User: What are the starting design and its target, and how do they sit together?

Reply: The design is an antibody Fv against a Marispirochaeta protein containing a type II secretion system GspE N-terminal domain.

Target: MKKKRVPIGKFLVARGLLSVEEERAVAEEQKNLDEDDYEAFGRIAVRKGFITAEAVKEAMKERSRLEKNA

Starting design: VH: EVQLQQSGPGLVKPSQTLSLTCAISGDSVSSNRIIWNWIRQSPSRGLEWLGRTISRYSWSNDYAVSVKSRITINPDTSKNQFSLQLNSVTPEDTAVYYCARSGTSLGPSSGPYGMEVWGQGTMVTVSS VL: QAVVTQPASVSGSPGQSITISCTGTSSDVAILLFVSWYQQHPGKAPKLIIYEVSKRPSGISYRFSGSKSGNTASLTISGLQAEDEANYYCSSPYPLISFGGGTKVTVL

A model of the two together, with the target as the first chain:
Amino acid sequence: MKKKRVPIGKFLVARGLLSVEEERAVAEEQKNLDEDDYEAFGRIAVRKGFITAEAVKEAMKERSRLEKNA
Amino acid sequence: EVQLQQSGPGLVKPSQTLSLTCAISGDSVSSNRIIWNWIRQSPSRGLEWLGRTISRYSWSNDYAVSVKSRITINPDTSKNQFSLQLNSVTPEDTAVYYCARSGTSLGPSSGPYGMEVWGQGTMVTVSS
Amino acid sequence: QAVVTQPASVSGSPGQSITISCTGTSSDVAILLFVSWYQQHPGKAPKLIIYEVSKRPSGISYRFSGSKSGNTASLTISGLQAEDEANYYCSSPYPLISFGGGTKVTVL
Repeated sequence: MKKKRVPIGKFLVARGLLSVEEERAVAEEQKNLDEDDYEAFGRIAVRKGFITAEAVKEAMKERSRLEKNA
Repeated sequence: EVQLQQSGPGLVKPSQTLSLTCAISGDSVSSNRIIWNWIRQSPSRGLEWLGRTISRYSWSNDYAVSVKSRITINPDTSKNQFSLQLNSVTPEDTAVYYCARSGTSLGPSSGPYGMEVWGQGTMVTVSS
Repeated sequence: QAVVTQPASVSGSPGQSITISCTGTSSDVAILLFVSWYQQHPGKAPKLIIYEVSKRPSGISYRFSGSKSGNTASLTISGLQAEDEANYYCSSPYPLISFGGGTKVTVL
């Protein structure tokens, strides 16, 4: 059985890098995208001004490391 | 060394507003990736997180559901402090109130992701 | 309501190891992702002893260790000493910061 992966939005909230309201806003926008217009959670969060691209990149690296070491 | 110094009245009448202040030395309230928290503790409810403020691009506040309708946390960059206001208090709000600082542990200088620095505590009694 | 739960009390004799559990009230994997632990002696502010599940802040004894497995985080105190008698709280920062109910540790 594969372990559950932590979605990037929940990871960012758990790390204190997004508020709950910010995560909800990004998730809602992503959910409403057409299939052809898909945009990754981190890109939407950066475009909305909630977090920097550098912070998302750092968080994604940490999440990947924690998944490999788990 | 970061230190937190609390101030505010220890006695508040029911229905009034509880106001406390946490002064910061050795750090800035505007520091990126630092979380500024208020917590309270009573014999009946133990430790209860109330809310936080954090500076990223703009100020962001999160509040515990139980107090969200009555609480405001305000940073003050000119005085290097942050405050707690809790409206419409009742005797159930009697507790020791703490401010606390947490890092986020992302990047080498952010510090532990946990409340490592605490104020001294302020006993607040809500009574006629 | 509670995001994590703890036993009300745990006891042990000097020199023994004890373990305190911190269990998520739902199966959401994010709840235990960055659990922290606090020690509190009477009349004092809480003191951070473990952060991010298993890391010790500077100045915290190696007798304190943290781990997690499944839906439970654990604090282990080895070589139990009289000064370890205190209340211990776990905390989850997801979705909002919350504390467990606390565990009173008694040294027999």

All structures and outcomes here come from computational prediction, and real binding may differ. Residues are numbered sequentially along each chain.

Both chains' third loops meet the target around Ala14 and Arg15. Heavy-chain Arg33, Arg56 and Lys68 pair with target Glu58, Glu22 and Glu21. Light-chain Glu52 pairs with target Arg15, while light-chain Leu33 and Phe34 cover target Phe11.

User: What does light-chain p.Pro93Leu do? The proline only grazes target Val13 and Ala14.

Reply: It ranks about the same, so the starting design remains the running best. Leucine grazes the same pair, apparently adding little.

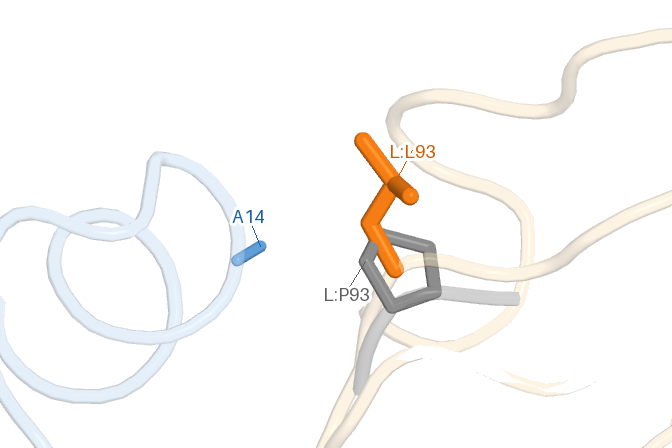
Light-chain p.Pro93Leu near target Ala14, with the old side chain gray, the new one orange and target residues blue. Only one of the repeated predictions is pictured each time, with dashes for its possible hydrogen bonds; a bond that most other predictions lack is treated as absent in the text.

User: And heavy-chain p.Gly107Arg with light-chain p.Asp28Thr/p.Phe34Tyr? Gly107 skims target Glu58, Asp28 pairs with target Lys10, and Phe34 lies against target Phe11, Ala14, Arg15 and Leu66.

Reply: Predicted affinity falls sharply. The variant has no reliable placement on the target, so contacts cannot explain why.

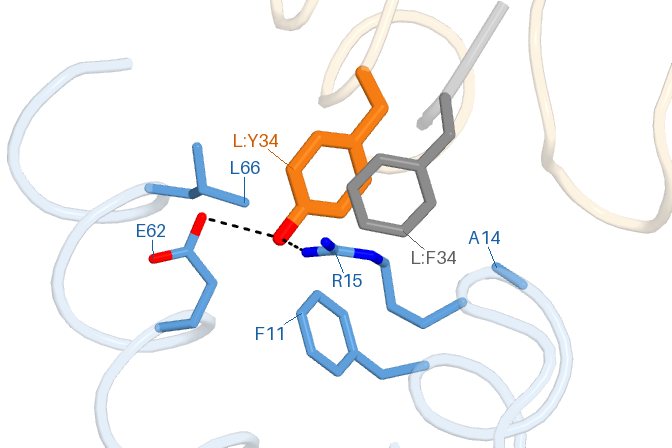
Light-chain p.Phe34Tyr with target Phe11, Ala14, Arg15, Glu62 and Leu66.

User: What about heavy-chain p.Tyr113Trp with light-chain p.Pro93Asp? The tyrosine rests on target Ala14 and Arg15 and hydrogen-bonds to the Ala14 and Gly16 backbone; the proline makes only glancing contact.

Reply: This outperforms the start in silico and becomes the running best. Trp113 rests on target Ala14, which Asp93 just brushes. The tyrosine's bonds and the Lys10 salt bridge go, but heavy-chain Arg52 now bonds to the backbone of target Val13 and Leu18. That may be the benefit, though neither mutation can be credited alone.

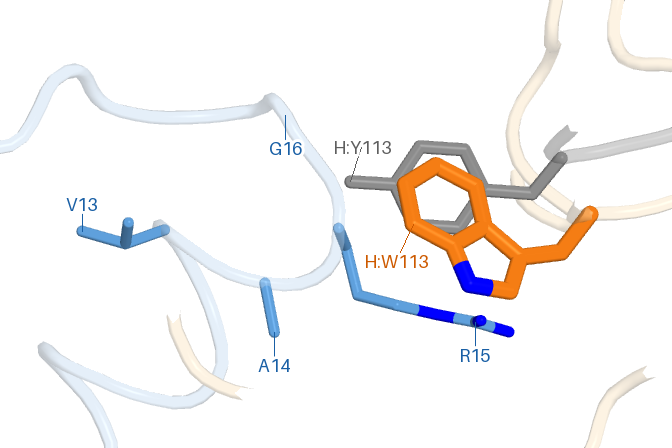
Heavy-chain p.Tyr113Trp with target Val13, Ala14, Arg15 and Gly16.

User: How does heavy-chain p.Arg33Leu/p.Arg56Tyr with light-chain p.Phe34Asp fare? The arginines pair with target Glu58 and Glu22, Arg56 also holds target Leu17, and Phe34 covers its mostly hydrophobic patch.

Reply: Predicted affinity is essentially unchanged, and the running best stays. Leu33 hardly reaches the target, but Tyr56 lies against target Leu17 and Ile51, and Asp34 pairs with target Arg15. These gains may offset the losses.

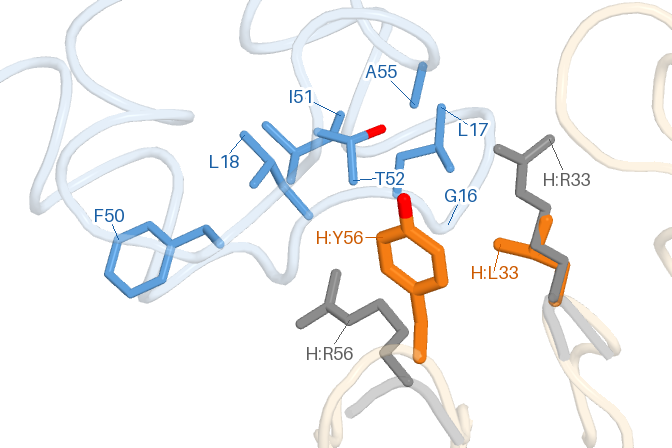
Heavy-chain p.Arg33Leu/p.Arg56Tyr with target Gly16, Leu17, Phe50 and Ile51.

User: And heavy-chain p.Ser105Asn with light-chain p.Tyr94Phe/p.Leu96Thr? Ser105 hydrogen-bonds to target Arg15, Tyr94 contacts target Val6 and Lys10, and Leu96 covers target Val13 and Val20.

Reply: It ranks far worse. Phe94 extends to target Phe11 and Ala14, but Asn105 loses the bond and Thr96 scarcely reaches the valines. A small polar residue probably covers them poorly.

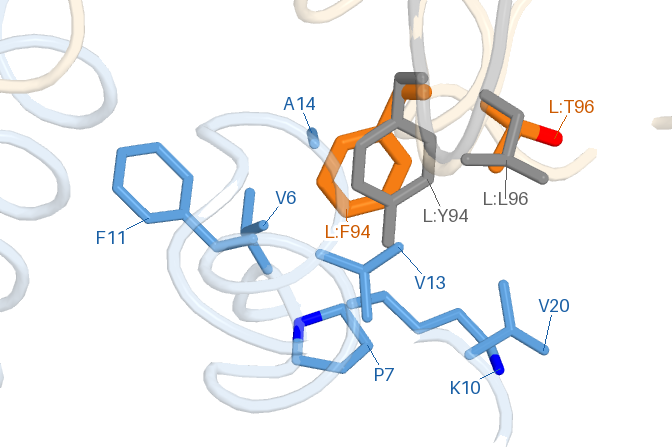
Light-chain p.Tyr94Phe/p.Leu96Thr with target Val6, Lys10, Phe11, Val13, Ala14 and Val20.

User: What of heavy-chain p.Arg33Leu with light-chain p.Glu52Lys/p.Tyr94Ile? Arg33 pairs with target Glu58, Glu52 pairs with target Arg15 but sits near Glu62, and Tyr94 touches target Val6 and Lys10.

Reply: The combination is predicted to impair binding severely. Lys52 pairs with target Glu62 instead, Leu33 meets target Leu17, and Ile94 trades target Lys10 for Ala14. Since p.Arg33Leu was tolerated in another combination, suspicion leans toward the light chain, where the Arg15 salt bridge is lost.

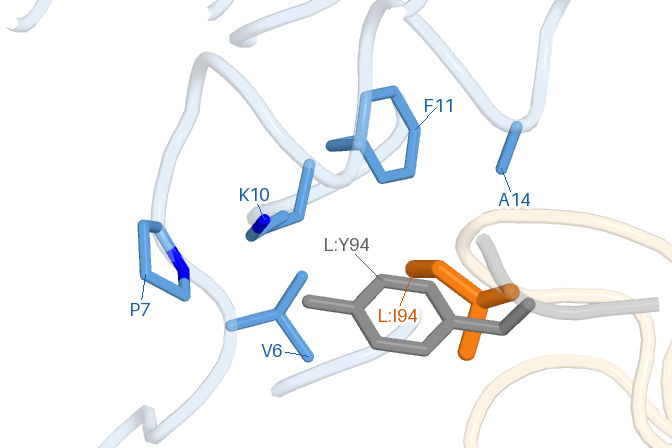
Light-chain p.Tyr94Ile with target Val6, Lys10, Phe11 and Ala14.

User: Consider heavy-chain p.Ile35Gln/p.Arg56Asp/p.Thr104Tyr. Ile35 skims target Arg15 and Gly16, Arg56 holds target Leu17 and Glu22, and Thr104 leans on target Arg15.

Reply: It underperforms badly in silico. Gln35 stays marginal and Tyr104 adds target Leu17, but Asp56 gives up the arginine's grip, and heavy-chain Arg52 loses its backbone bonds. An acid probably sits poorly near target Glu22.

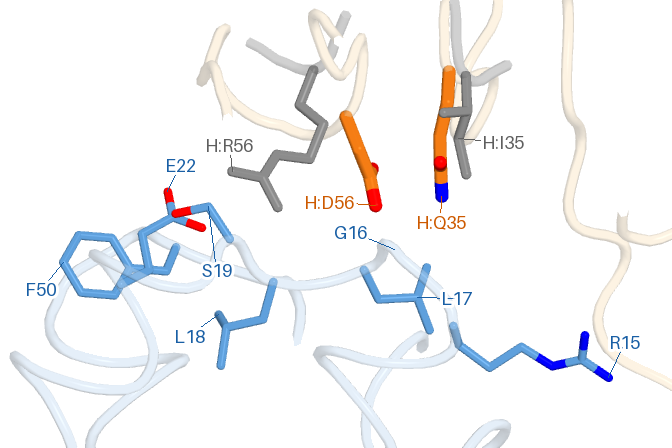
Heavy-chain p.Ile35Gln/p.Arg56Asp with target Arg15, Gly16, Leu17 and Glu22.

User: What about heavy-chain p.Trp113Gln alone? The tryptophan rests on target Ala14.

Reply: Predicted affinity rises, making this the running best. Gln113 lies along target Arg15 and hydrogen-bonds to it, while heavy-chain Ile35 and Ile54 gain packing on the neighboring target loop. A slim, flexible amide seems to suit that arginine better than a bulky ring.

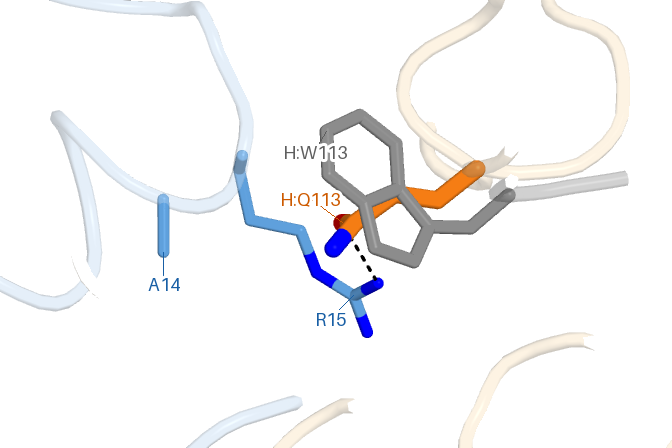
Heavy-chain p.Trp113Gln with target Ala14 and Arg15.

User: And heavy-chain p.Thr104Val with light-chain p.Val29Gly? Thr104 touches target Arg15, while Val29 has no consistent contact at this stage.

Reply: The pair ranks worse. Val104 shifts to target Gly16 and Leu17, and heavy-chain Leu106 leaves target Arg15. Gly29 still makes no lasting contact but might loosen its loop.

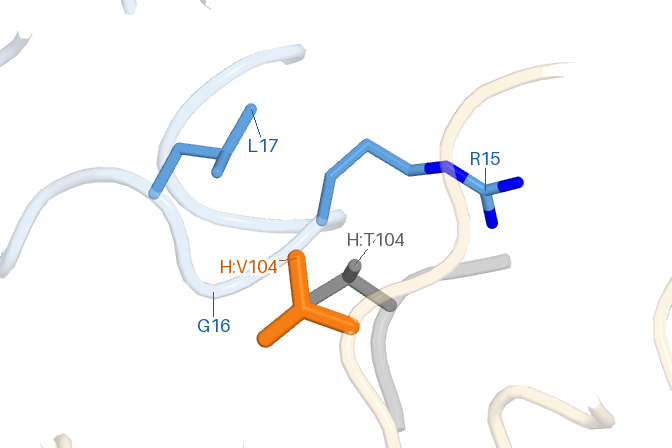
Heavy-chain p.Thr104Val with target Arg15, Gly16 and Leu17.

User: How about light-chain p.Asp93Phe/p.Leu96Ile? Asp93 brushes target Ala14, and Leu96 covers target Val13 and Val20.

Reply: This is predicted to impair binding. Phe93 settles on target Ala14, but Ile96 only grazes Val20, and heavy-chain Arg52 loses its bond to target Leu18. Isoleucine branches closer to the backbone and may lack leucine's fit.

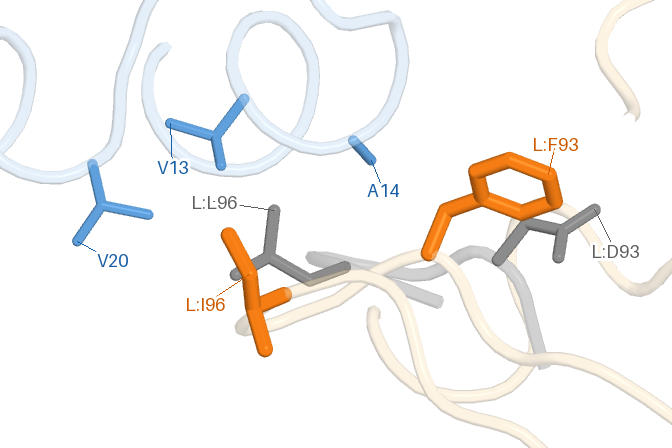
Light-chain p.Asp93Phe/p.Leu96Ile with target Val13, Ala14 and Val20.

User: What does light-chain p.Pro95Arg do? The proline lightly touches target Lys10, Val13 and Ala14.

Reply: Predicted affinity falls steeply. Arg95 puts positive charge beside target Lys10, and several heavy-chain contacts with target Gly16 and Leu18 vanish. Repulsion and the loss of proline's rigidity are both plausible causes.

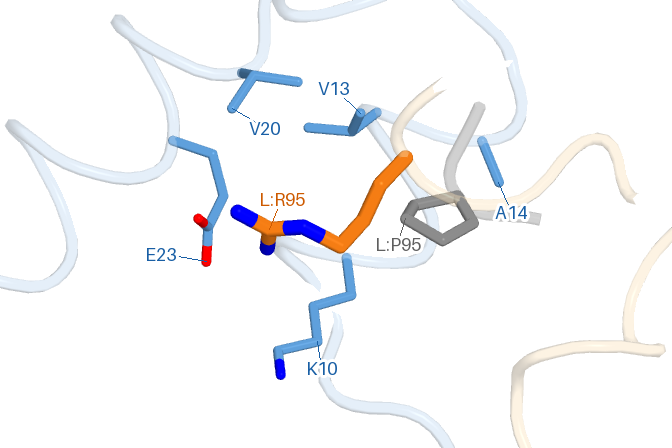
Light-chain p.Pro95Arg with target Lys10, Val13, Ala14, Val20 and Glu23.

User: And heavy-chain p.Arg52Val with light-chain p.Tyr94Asn? Arg52 bonds to the backbone of target Val13 and Leu18, and Tyr94 contacts target Val6 and Lys10.

Reply: The variant ranks much worse, and no dependable complex emerges. Valine's side chain cannot hydrogen-bond and asparagine lacks a ring for packing, so either could be responsible.

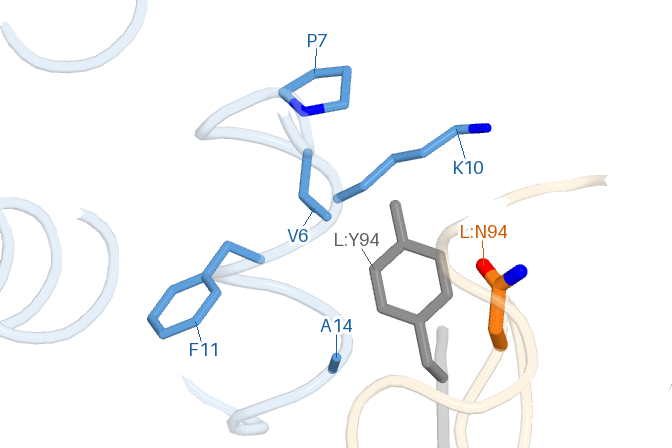
Light-chain p.Tyr94Asn with target Val6, Pro7, Lys10, Phe11 and Ala14.

User: What about heavy-chain p.Tyr57Ser/p.Thr104Val with light-chain p.Leu32Ile? Thr104 leans on target Arg15; the other two have no steady contact in the running best.

Reply: These mutations are predicted to improve binding and carry forward as the running best. Val104 stays on target Arg15, while Ser57 and Ile32 make no regular contact. The backbones of heavy-chain Ser105 and Gly107 gain bonds to target Arg15 and Glu62, suggesting a better-seated loop. Because p.Thr104Val also appeared in a variant that ranked worse, it cannot simply take the credit.

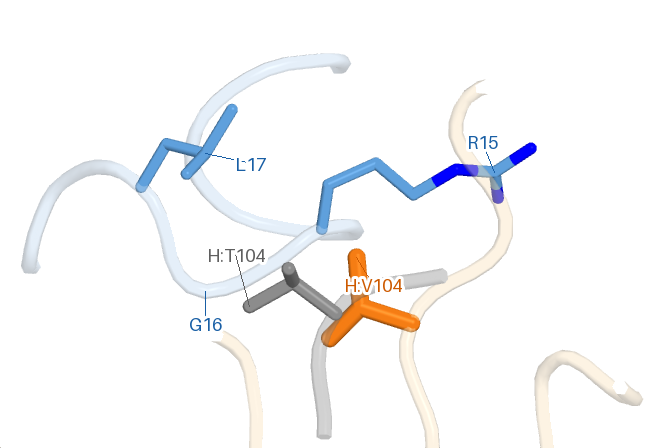
Heavy-chain p.Thr104Val with target Arg15, Gly16 and Leu17.

User: How does heavy-chain p.Arg33Gln/p.Arg52Leu do? Arg33 pairs with target Glu58, and Arg52 holds the backbone of target Val13 and Leu18.

Reply: It underperforms by a wide margin in silico. Gln33 only skims target Gly16 and Leu17, and Leu52 has no stable contact. Losing Arg52 is the likelier cause, since Arg33 has been replaced once without a net penalty.

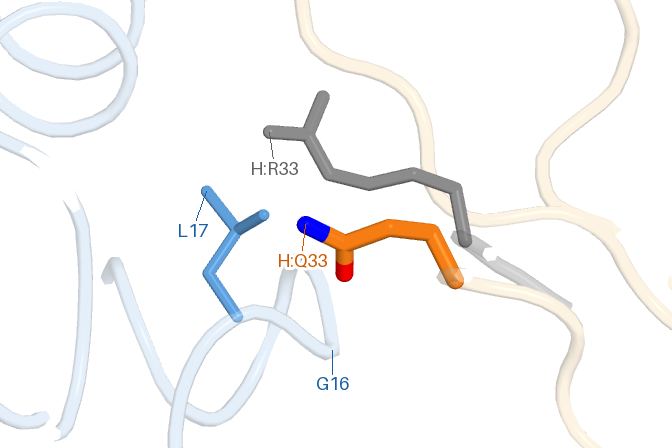
Heavy-chain p.Arg33Gln near target Gly16 and Leu17, with the old binder laid onto the new pose.

User: And light-chain p.Phe34Val/p.Leu96Ile? Phe34 now spans target Val6, Phe11, Ala14 and Leu66, and Leu96 covers target Val13 and Val20.

Reply: Predicted affinity falls. Val34 keeps only target Leu66, Ile96 hardly reaches the valines, and light-chain Glu52 loses its salt bridge to target Arg15. Valine probably gives up packing without the compensating salt bridge that Asp34 offered.

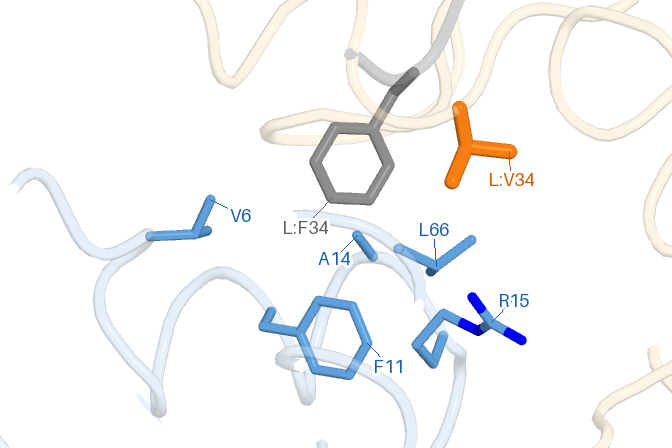
Light-chain p.Phe34Val with target Val6, Phe11, Ala14, Arg15 and Leu66.

User: What about heavy-chain p.Arg52Thr/p.Arg56Ser? Between them, the arginines bond to the backbone of target Val13, Leu17, Leu18 and Phe50, and Arg56 pairs with target Glu22.

Reply: It ranks far worse, with no trustworthy binding arrangement. Both replacements are probably too short to make those bonds.

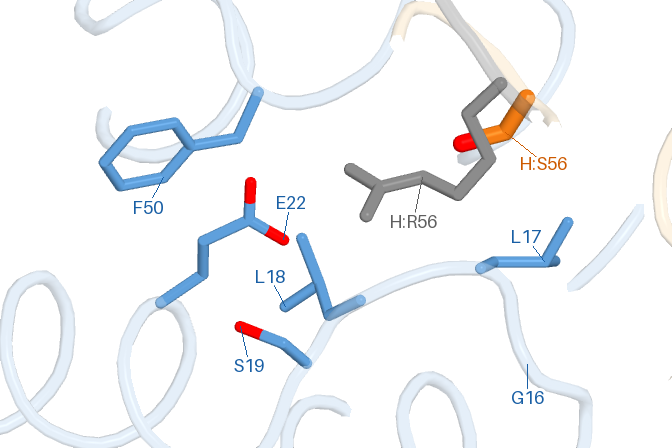
Heavy-chain p.Arg56Ser with target Leu17, Leu18, Glu22 and Phe50, the variant laid onto the earlier design's pose.

User: Which design is best overall?

Reply: The one carrying heavy-chain p.Tyr57Ser/p.Thr104Val/p.Tyr113Gln and light-chain p.Leu32Ile/p.Pro93Asp. It ranks far better than the start, and its interface is predicted with confidence.

Final design: VH: EVQLQQSGPGLVKPSQTLSLTCAISGDSVSSNRIIWNWIRQSPSRGLEWLGRTISRSSWSNDYAVSVKSRITINPDTSKNQFSLQLNSVTPEDTAVYYCARSGVSLGPSSGPQGMEVWGQGTMVTVSS VL: QAVVTQPASVSGSPGQSITISCTGTSSDVAIILFVSWYQQHPGKAPKLIIYEVSKRPSGISYRFSGSKSGNTASLTISGLQAEDEANYYCSSDYPLISFGGGTKVTVL

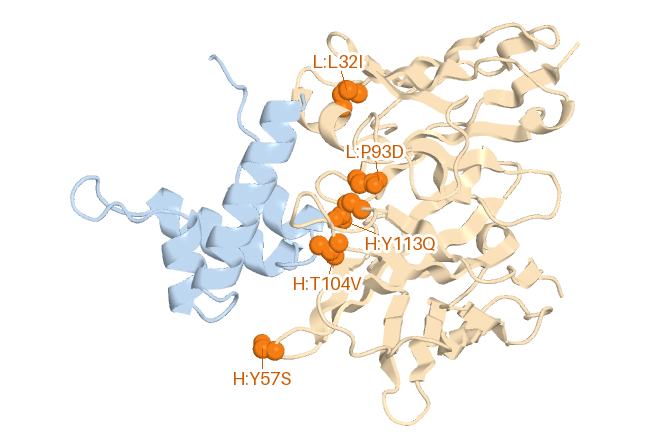
The whole final complex, with the target pale blue, the binder pale orange and side chains that differ from the start as orange spheres.

User: What does this target want from a binder?

Reply: The predictions favor long hydrogen-bond donors facing the target backbone from Val13 to Leu18, supplied by heavy-chain Arg52 and Arg56. Around target Arg15, they favor glutamine at heavy-chain 113, packing from heavy-chain Val104 and Leu106, and an acid at light-chain 52. Target Val13 and Val20 suit light-chain Leu96, target Val6 and Lys10 suit light-chain Tyr94, and the Phe11 and Leu66 patch suits light-chain Phe34.

They disfavor arginine in place of light-chain Pro95, beside target Lys10, and short or acidic residues at heavy-chain 56. Every replacement of heavy-chain Arg52, light-chain Tyr94 or light-chain Leu96 ranks worse, though always alongside other mutations, so those preferences remain inferences.